The target is a glycosyltransferase from Mycobacterium tuberculosis, possibly a single domain of it.

Target sequence: EAVVVGPLHFEPTDRVLAIPAGTGPVVVVAPSTALTGTAGLTEVALQSLTPGETVPSGSRLGVSRLSGADLTVPPWAVAGLGSQAELLTRADLVICGGGHGMVAKTLLAGVPMVVVPGGGDQWEIANRVVRQGSAVLIRPLTADALVAAVNEVLSSPRFREAARRAAAS

The starting design, a helical minibinder of 72 residues: GLNPRQQRALFGFVRMMLRDTEDLDAARDLLNDMYNDFLREGFSRRNARAMRDFGEREYRDVIRPEIRRRRQ

A model of the two together, with the target as the first chain:
């Protein structure tokens, strides 16, 4: 597997993570790589977002940028190192930590988000995206808070509409 | 590289981040932080530089004058 330069400055690899078959929303989890990032985001998401229980039936999870970890994922999820651009084309919602780069990528894709800011400037970034209308902010990170935020974004069209406006500016 | 729609969306994001920034020094600091974040996320140096250059011009020529008018 060769890493192709050029357009891949955006991506570590061209590999496409295969999202399991299903009829519901696709939720992408993009954990932060910063030292001040939100710990446990992937774990909480995988443990709390269960299709037909806490999120709509047929929902799938794609966890991006998970490298080197042996992580057992449920049948509705896929995790690994793969093209974020490809995952974002499939995404109905992104859960992320709130760095400028990841938030920008998500808005460029027209996808609404749940932002779980870590330290540093991520709080201000999150506040600005919430004011723009495409995001819900949560802290502290708990299963209940994450489930509530995910369902709010998935069930209310205003978030997707705001994200699409940002992508179309 | 980014297509024209993506470029417009990127510039909209930059305006969102710069809104209500107090002065040019603060805007430059923010834009440098954004530049470094963009590189970490895999944006090309060309796109990250274009974002920073746009942000500085937009702050100087549009955003800061608008803030000053509101305070008067």
């Amino acid at each position: 597997e060769a890493v192709v330069v050029g357009p891949l400055h955006f991506e570590p690899t061209d590999r496409v993570l295969a999202i399991p078959a299903g009829t519901g929303p696709v939720v992408v989890v993009a954990p932060s790589t910063a030292l001040t990032g939100t710990a446990g985001l992937t774990e909480v998401a995988l443990q709390s977002l269960t299709p037909g229980e806490t999120v709509p039936s047929g929902s799938r999870l794609g966890v991006s940028r998970l490298s080197g970890a042996d992580l057992t994922v449920p049948p509705w999820a896929v995790a690994g190192l793969g093209s974020q651009a490809e995952l974002l084309t499939r995404a109905d919602l992104v859960i992320c930590g709130g760095g400028h780069g990841m938030v920008a990528k998500t808005l460029l894709a027209g996808v609404p988000m749940v932002v779980v800011p870590g330290g540093g400037d991520q709080w201000e970034i999150a506040n600005r995206v919430v004011r723009q209308g495409s995001a819900v902010l949560i802290r502290p990170l708990t299963a209940d808070a994450l489930v509530a935020a995910v369902n709010e974004v998935l069930s209310s069209p205003r978030f997707r509409e705001a994200a699409r406006r940002a992508a179309a500016s | 590289g980014l297509n024209p729609r993506q470029q417009r969306a990127l510039f909209g994001f930059v305006r969102m981040m710069l809104r209500d920034t107090e002065d040019l020094d603060a805007a430059r600091d923010l834009l440098n932080d954004m530049y470094n974040d963009f590189l970490r996320e895999g944006f090309s140096r060309r796109n990250a530089r274009a974002m920073r250059d746009f942000g500085e011009r937009e702050y100087r020529d549009v955003i800061r004058p608008e803030i000053r008018r509101r305070r008067q």

The target's site is mostly helical. It includes nonpolar Val103, Ala104, Leu107, Leu108 and Ile125, polar His100, and charged Lys105, Asp121 and Arg128. All structures and outcomes here are computed predictions, untested by experiment. Each mutant is made from and compared with the baseline, the best design so far.

## Mutant 1

Do the binder mutations R8F, R19K and E41N raise, lower or preserve binding?

Result: They lower predicted binding sharply, so the baseline stays. On binder helix 1, Arg8 rests against target Ser169 and Arg19 forms a backbone hydrogen bond with target Arg128. On helix 2, Glu41 makes a salt bridge with target Lys105. The mutant cannot be placed reliably, perhaps partly because neutral asparagine cannot keep that bridge.

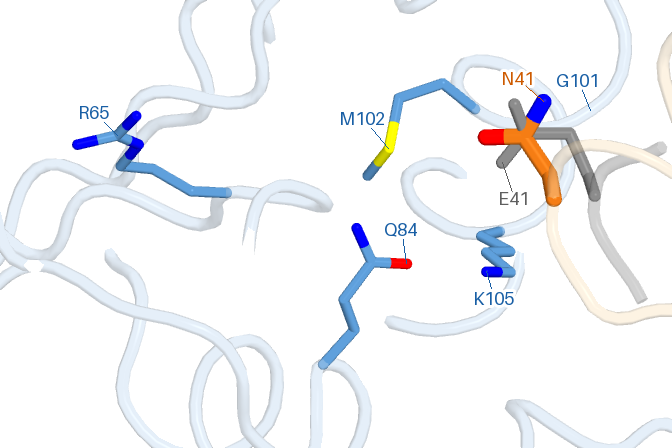
E41N near target Gly101, Met102 and Lys105, with the old side chain gray, the new one orange and target residues blue. In every panel, a dashed line is a polar contact in that particular model; only those that persist from model to model count as bonds in the text.

## Mutant 2

Is the effect of A9W and S44N on affinity positive, negative or null?

Result: Negative in the prediction, and neither is kept. Tryptophan retains binder Ala9's contacts with target Leu108 and Ala167, adds Ala104 and Leu107, and hydrogen-bonds to the Ala166 backbone. Binder loop residue Asn44 gains a backbone hydrogen bond with target His9. However, binder Arg8 loses its packing and Arg19 its hydrogen bond, suggesting that the bulky ring shifts helix 1.

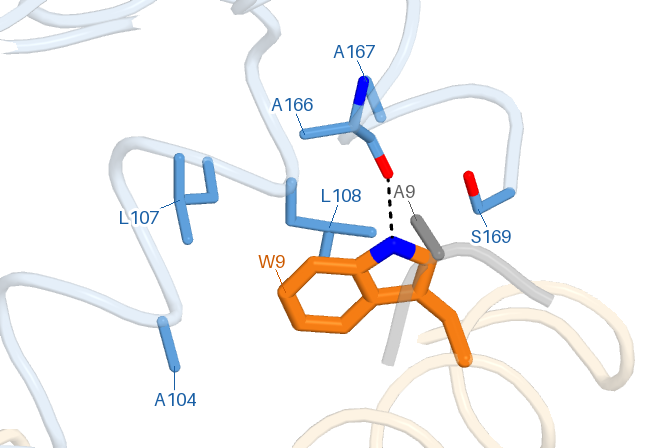
A9W among target Ala104, Leu107, Leu108, Ala166 and Ala167.

## Mutant 3

What happens to binding with R19F and E41V?

Result: Predicted binding decreases greatly, and the baseline stands. Both binder positions turn hydrophobic beside charged target residues, Arg128 and Lys105 respectively, and no dependable complex emerges. Losing the binder's Glu41 salt bridge is again a plausible cause.

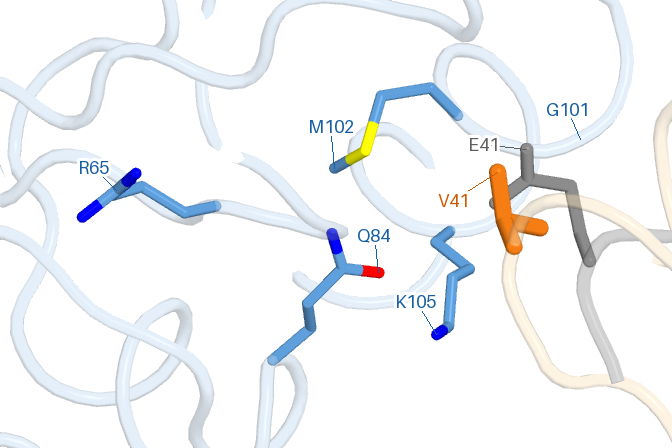
E41V beside target Gly101, Met102 and Lys105.

## Mutant 4

Do M16V, M34Y and D37L raise, lower or preserve binding?

Result: They lower modelled binding severely and are discarded. In the baseline, binder Met16 lies against target Arg128, Val129 and Gln132, while binder Met34 and Asp37 meet target His100. The mutant's placement is uncertain. Valine's shorter reach, tyrosine's bulk and leucine's inability to replace Asp37's hydrogen bond could each contribute.

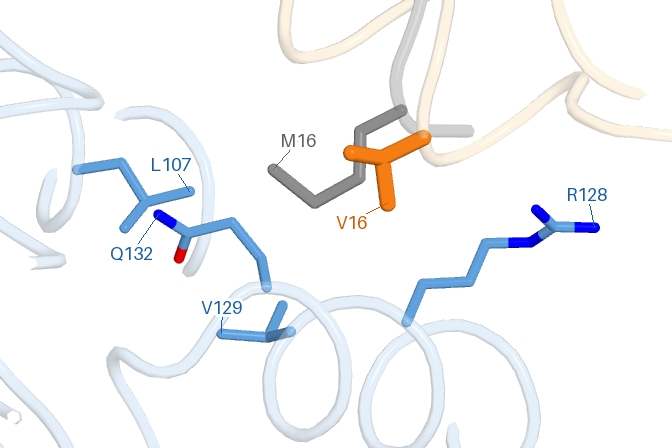
M16V laid onto the baseline pose, near target Arg128, Val129 and Gln132.

## Mutant 5

Is the effect of R40A and E41D positive, negative or null?

Result: Negative for predicted affinity, so both are dropped. Binder Arg40 hydrogen-bonds to target Thr33, which an alanine side chain cannot do. Aspartate keeps binder Glu41's charge but may be too short to pair well with target Lys105. The new contacts are too uncertain to settle either idea.

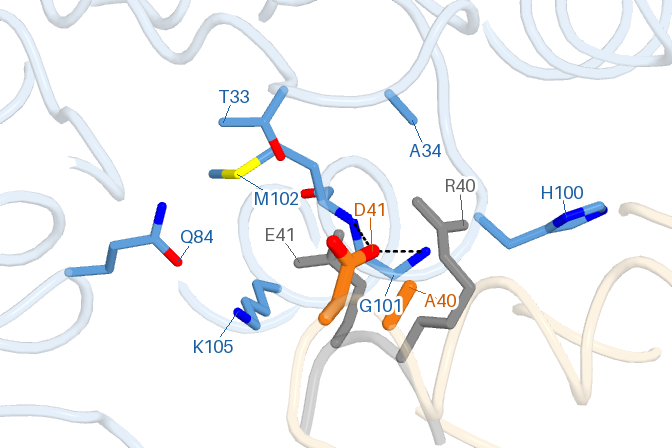
R40A and E41D near target Thr33, Gly101 and Lys105.

## Mutant 6

What happens to binding if L2G and F43D are introduced?

Result: Computed binding decreases steeply, leaving the baseline unchanged. Both positions lie in binder loops, with Leu2 grazing target Leu108 and Phe43 covering target Gly101 and Lys105. The mutant finds no convincing fit. Aspartate could attract the lysine, but probably cannot replace an aromatic ring's packing.

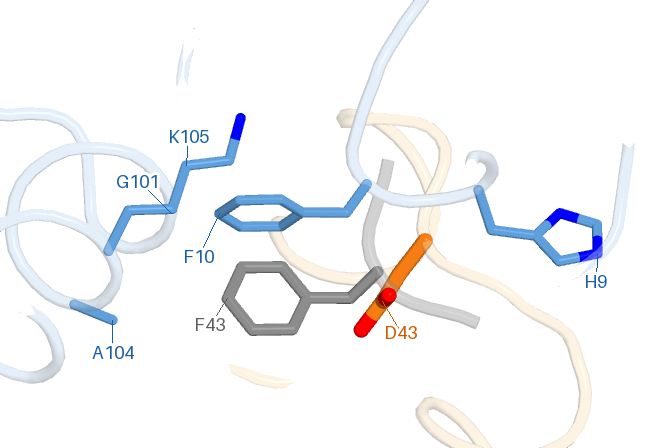
F43D overlaid on the baseline pose, beside target Gly101 and Lys105.

## Mutant 7

Do R8K, E41D and F43L raise, lower or preserve binding?

Result: They lower predicted binding greatly, and none is retained. Each mutation keeps charge or hydrophobicity but shrinks a side chain that meets target Ser169 or the surface around Gly101 and Lys105. No reliable interface remains, suggesting that reach and shape matter too.

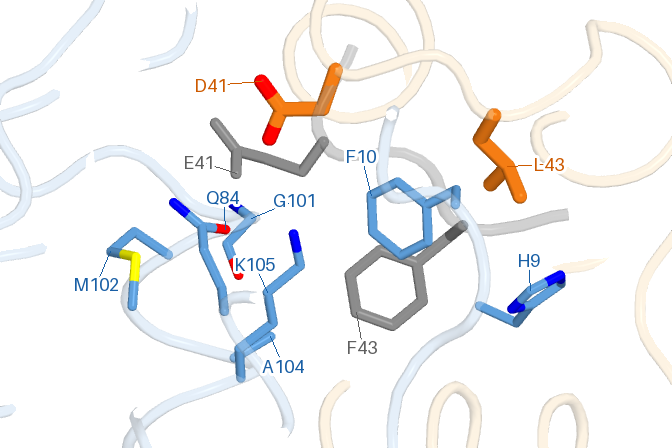
E41D and F43L around target Gly101, Met102 and Lys105.

## Mutant 8

Is the effect of E41F and F43E positive, negative or null?

Result: Strongly negative in the model, so the baseline holds. The binder's glutamate and phenylalanine, both touching target Gly101 and Lys105, trade places, and the docking becomes uncertain. Charge and ring apparently are not interchangeable here.

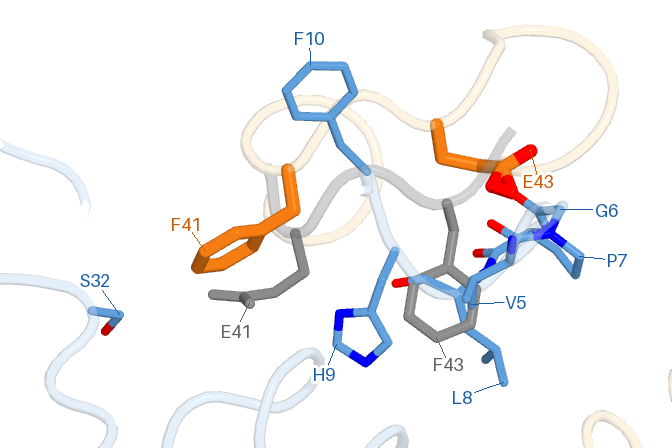
E41F and F43E with target Pro7, Leu8, His9 and Phe10.

## Mutant 9

What happens to binding with L10V and D33T?

Result: Predicted binding decreases sharply, and both are set aside. Binder Leu10 only brushes target Leu108, and binder Asp33 sits near the like charge of target Asp121. Removing that charge might seem helpful, yet the mutant has no trustworthy placement. The contacts do not explain this.

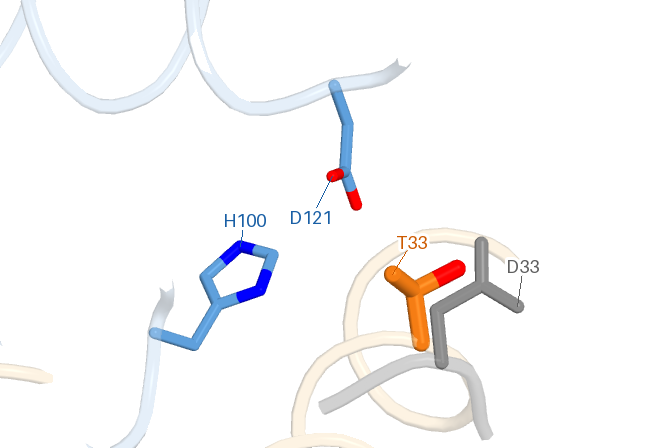
D33T near target His100 and Asp121.

## Mutant 10

Do A9F, M17K and E41T raise, lower or preserve binding?

Result: They lower expected binding severely and are not adopted. Binder Met17 nestles against target His100, Ile125 and Arg128, where lysine would bring one positive charge toward another. Crowding at binder position 9 and loss of the Glu41 salt bridge may also hurt, but the new contacts are unresolved.

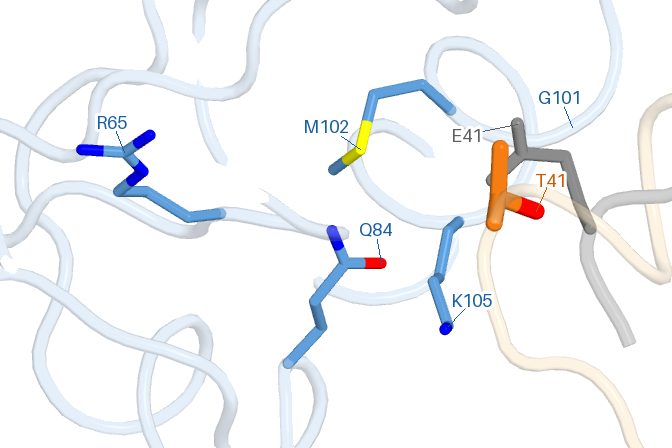
E41T beside target Gly101, Met102 and Lys105.

## Mutant 11

Is the effect of F13Y and N47D positive, negative or null?

Result: Positive for predicted affinity, and this mutant becomes the baseline. On binder helix 1, Tyr13 keeps phenylalanine's packing against target Val103, Ala104 and Leu107 and adds a hydrogen bond to target His100. Meanwhile, binder Asp37 loses a hydrogen bond to that histidine, and binder Arg8 leaves target Ser169. Position 47, on helix 3, has no lasting target contact, so the added hydroxyl is the likelier cause, though it is not tested alone.

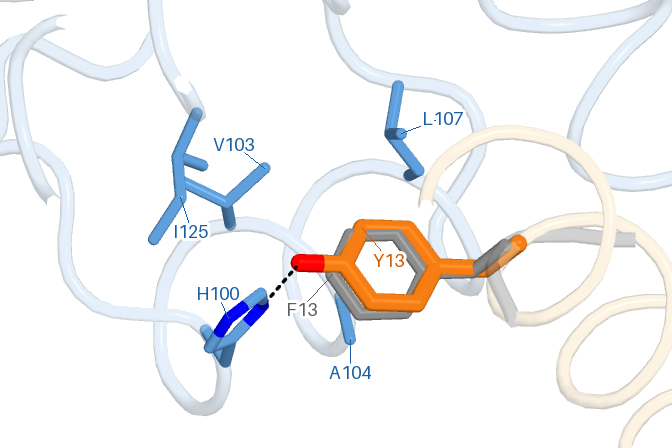
F13Y among target His100, Val103, Ala104 and Leu107.

## Mutant 12

What happens to binding if R19E and R64L are added?

Result: Predicted binding increases, and both join the baseline. Binder Arg19 by now has no stable target contact, and glutamate only grazes target Arg128. Position 64, on helix 3, stays off the interface, and binder Tyr13 loses contact with target Val103. Direct contacts explain little, although a negative charge may better suit target Arg128 and Arg131.

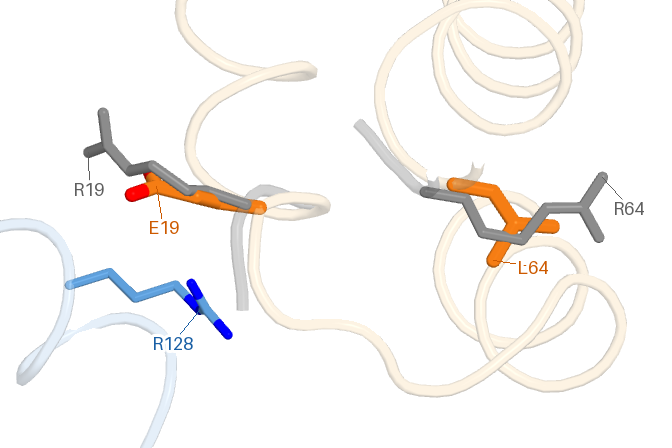
R19E and R64L, shown with target Arg128.

## Mutant 13

Do R5V, M17F and R45E raise, lower or preserve binding?

Result: They raise modelled binding, and all are carried forward. Binder Phe17 meets target His100, Ile125 and Arg128, as methionine does, and binder Tyr13 regains target Val103. Binder position 5 still just skims target Ala167, while position 45 makes no persistent contact. The rigid ring may fill its space better, but removing two arginines could also contribute.

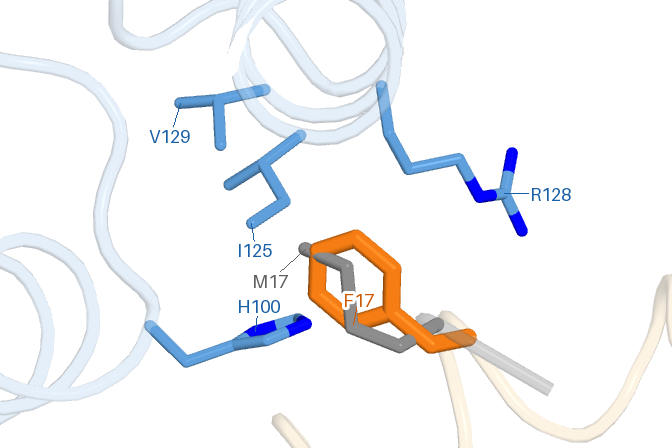
M17F against target His100, Ile125 and Arg128.

## Mutant 14

Is the effect of M16D and R57D positive, negative or null?

Result: Strongly negative in the prediction, so neither is kept. Binder Met16 lies along target Arg128 and Gln132, while Arg57 on binder helix 3 has no regular target partner. The mutant does not dock convincingly. Aspartate complements the target arginine's charge, but methionine's long nonpolar side chain may matter more.

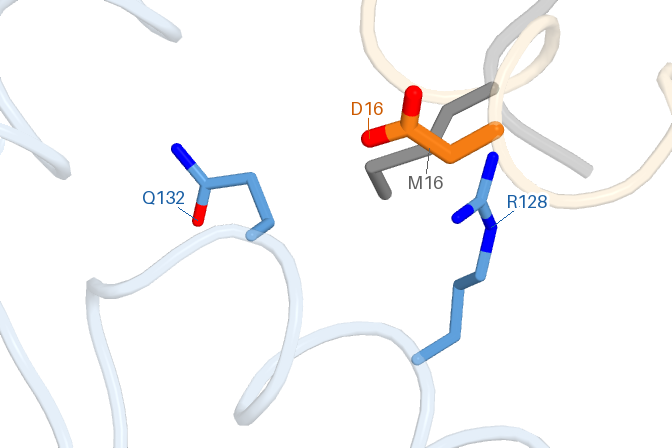
M16D laid onto the baseline pose, beside target Arg128 and Gln132.

## Mutant 15

What happens to binding with M16H and D37H?

Result: Computed binding decreases greatly, and the baseline stays. There, binder Met16 contacts target Arg128, and binder Asp37 hydrogen-bonds to the backbone of target His100. Histidine's polar ring may reproduce neither methionine's flexible packing nor aspartate's bonding geometry, though the mutant's own contacts are uncertain.

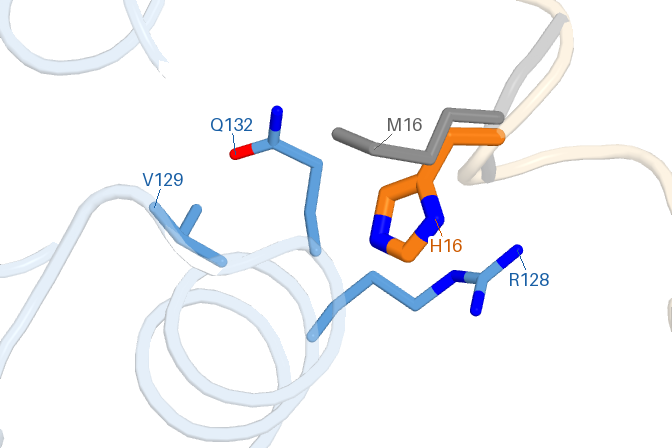
M16H overlaid on the baseline pose, near target Arg128, Val129 and Gln132.

## Mutant 16

Do F17L and D37Q raise, lower or preserve binding?

Result: They lower predicted binding sharply and are dropped. Leucine offers less surface than binder Phe17 to target His100, Ile125 and Arg128, and glutamine may be too long to keep binder Asp37's hydrogen bond. No credible complex emerges, and either mutation could be responsible.

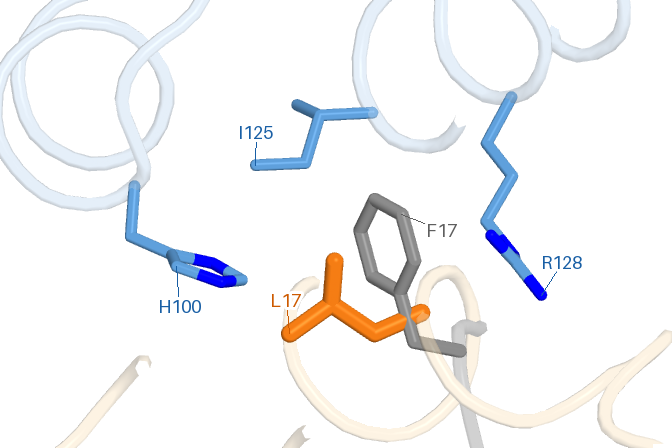
F17L near target His100, Ile125 and Arg128.

## The final design

Mutant 13 is the best overall, with far better predicted binding than the start and a confidently modelled interface. It carries R5V, F13Y, M17F, R19E, R45E, N47D and R64L.

Final sequence: GLNPVQQRALFGYVRMFLEDTEDLDAARDLLNDMYNDFLREGFSERDARAMRDFGEREYRDVILPEIRRRRQ

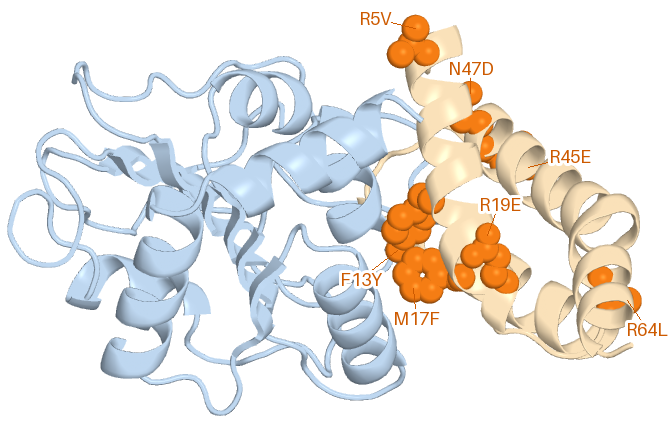
The final complex, with the target pale blue, the binder pale orange and side chains that differ from the start as orange spheres.

## What does this target want from a binder?

On binder helix 1, the predictions favor two aromatic rings: Tyr13, which hydrogen-bonds to target His100 and covers the neighboring nonpolar patch, and Phe17, against target Ile125 and Arg128. That arginine also meets the binder's flexible Met16 and forms a salt bridge with binder Asp20. A small Ala9 on the binder suits target Leu108 and Ala167.

On binder helix 2 and the following loop, they favor Asp37 at target His100, with Glu41 for charge and Phe43 for packing at target Lys105. Every retained mutant also makes the binder more negative, mostly outside the interface.

Because the mutations come in groups, these preferences remain inferences. The predictions argue against bulk at binder position 9, a smaller or charged residue at 17, and replacing Met16, Asp37, Glu41 or Phe43, even with similar side chains.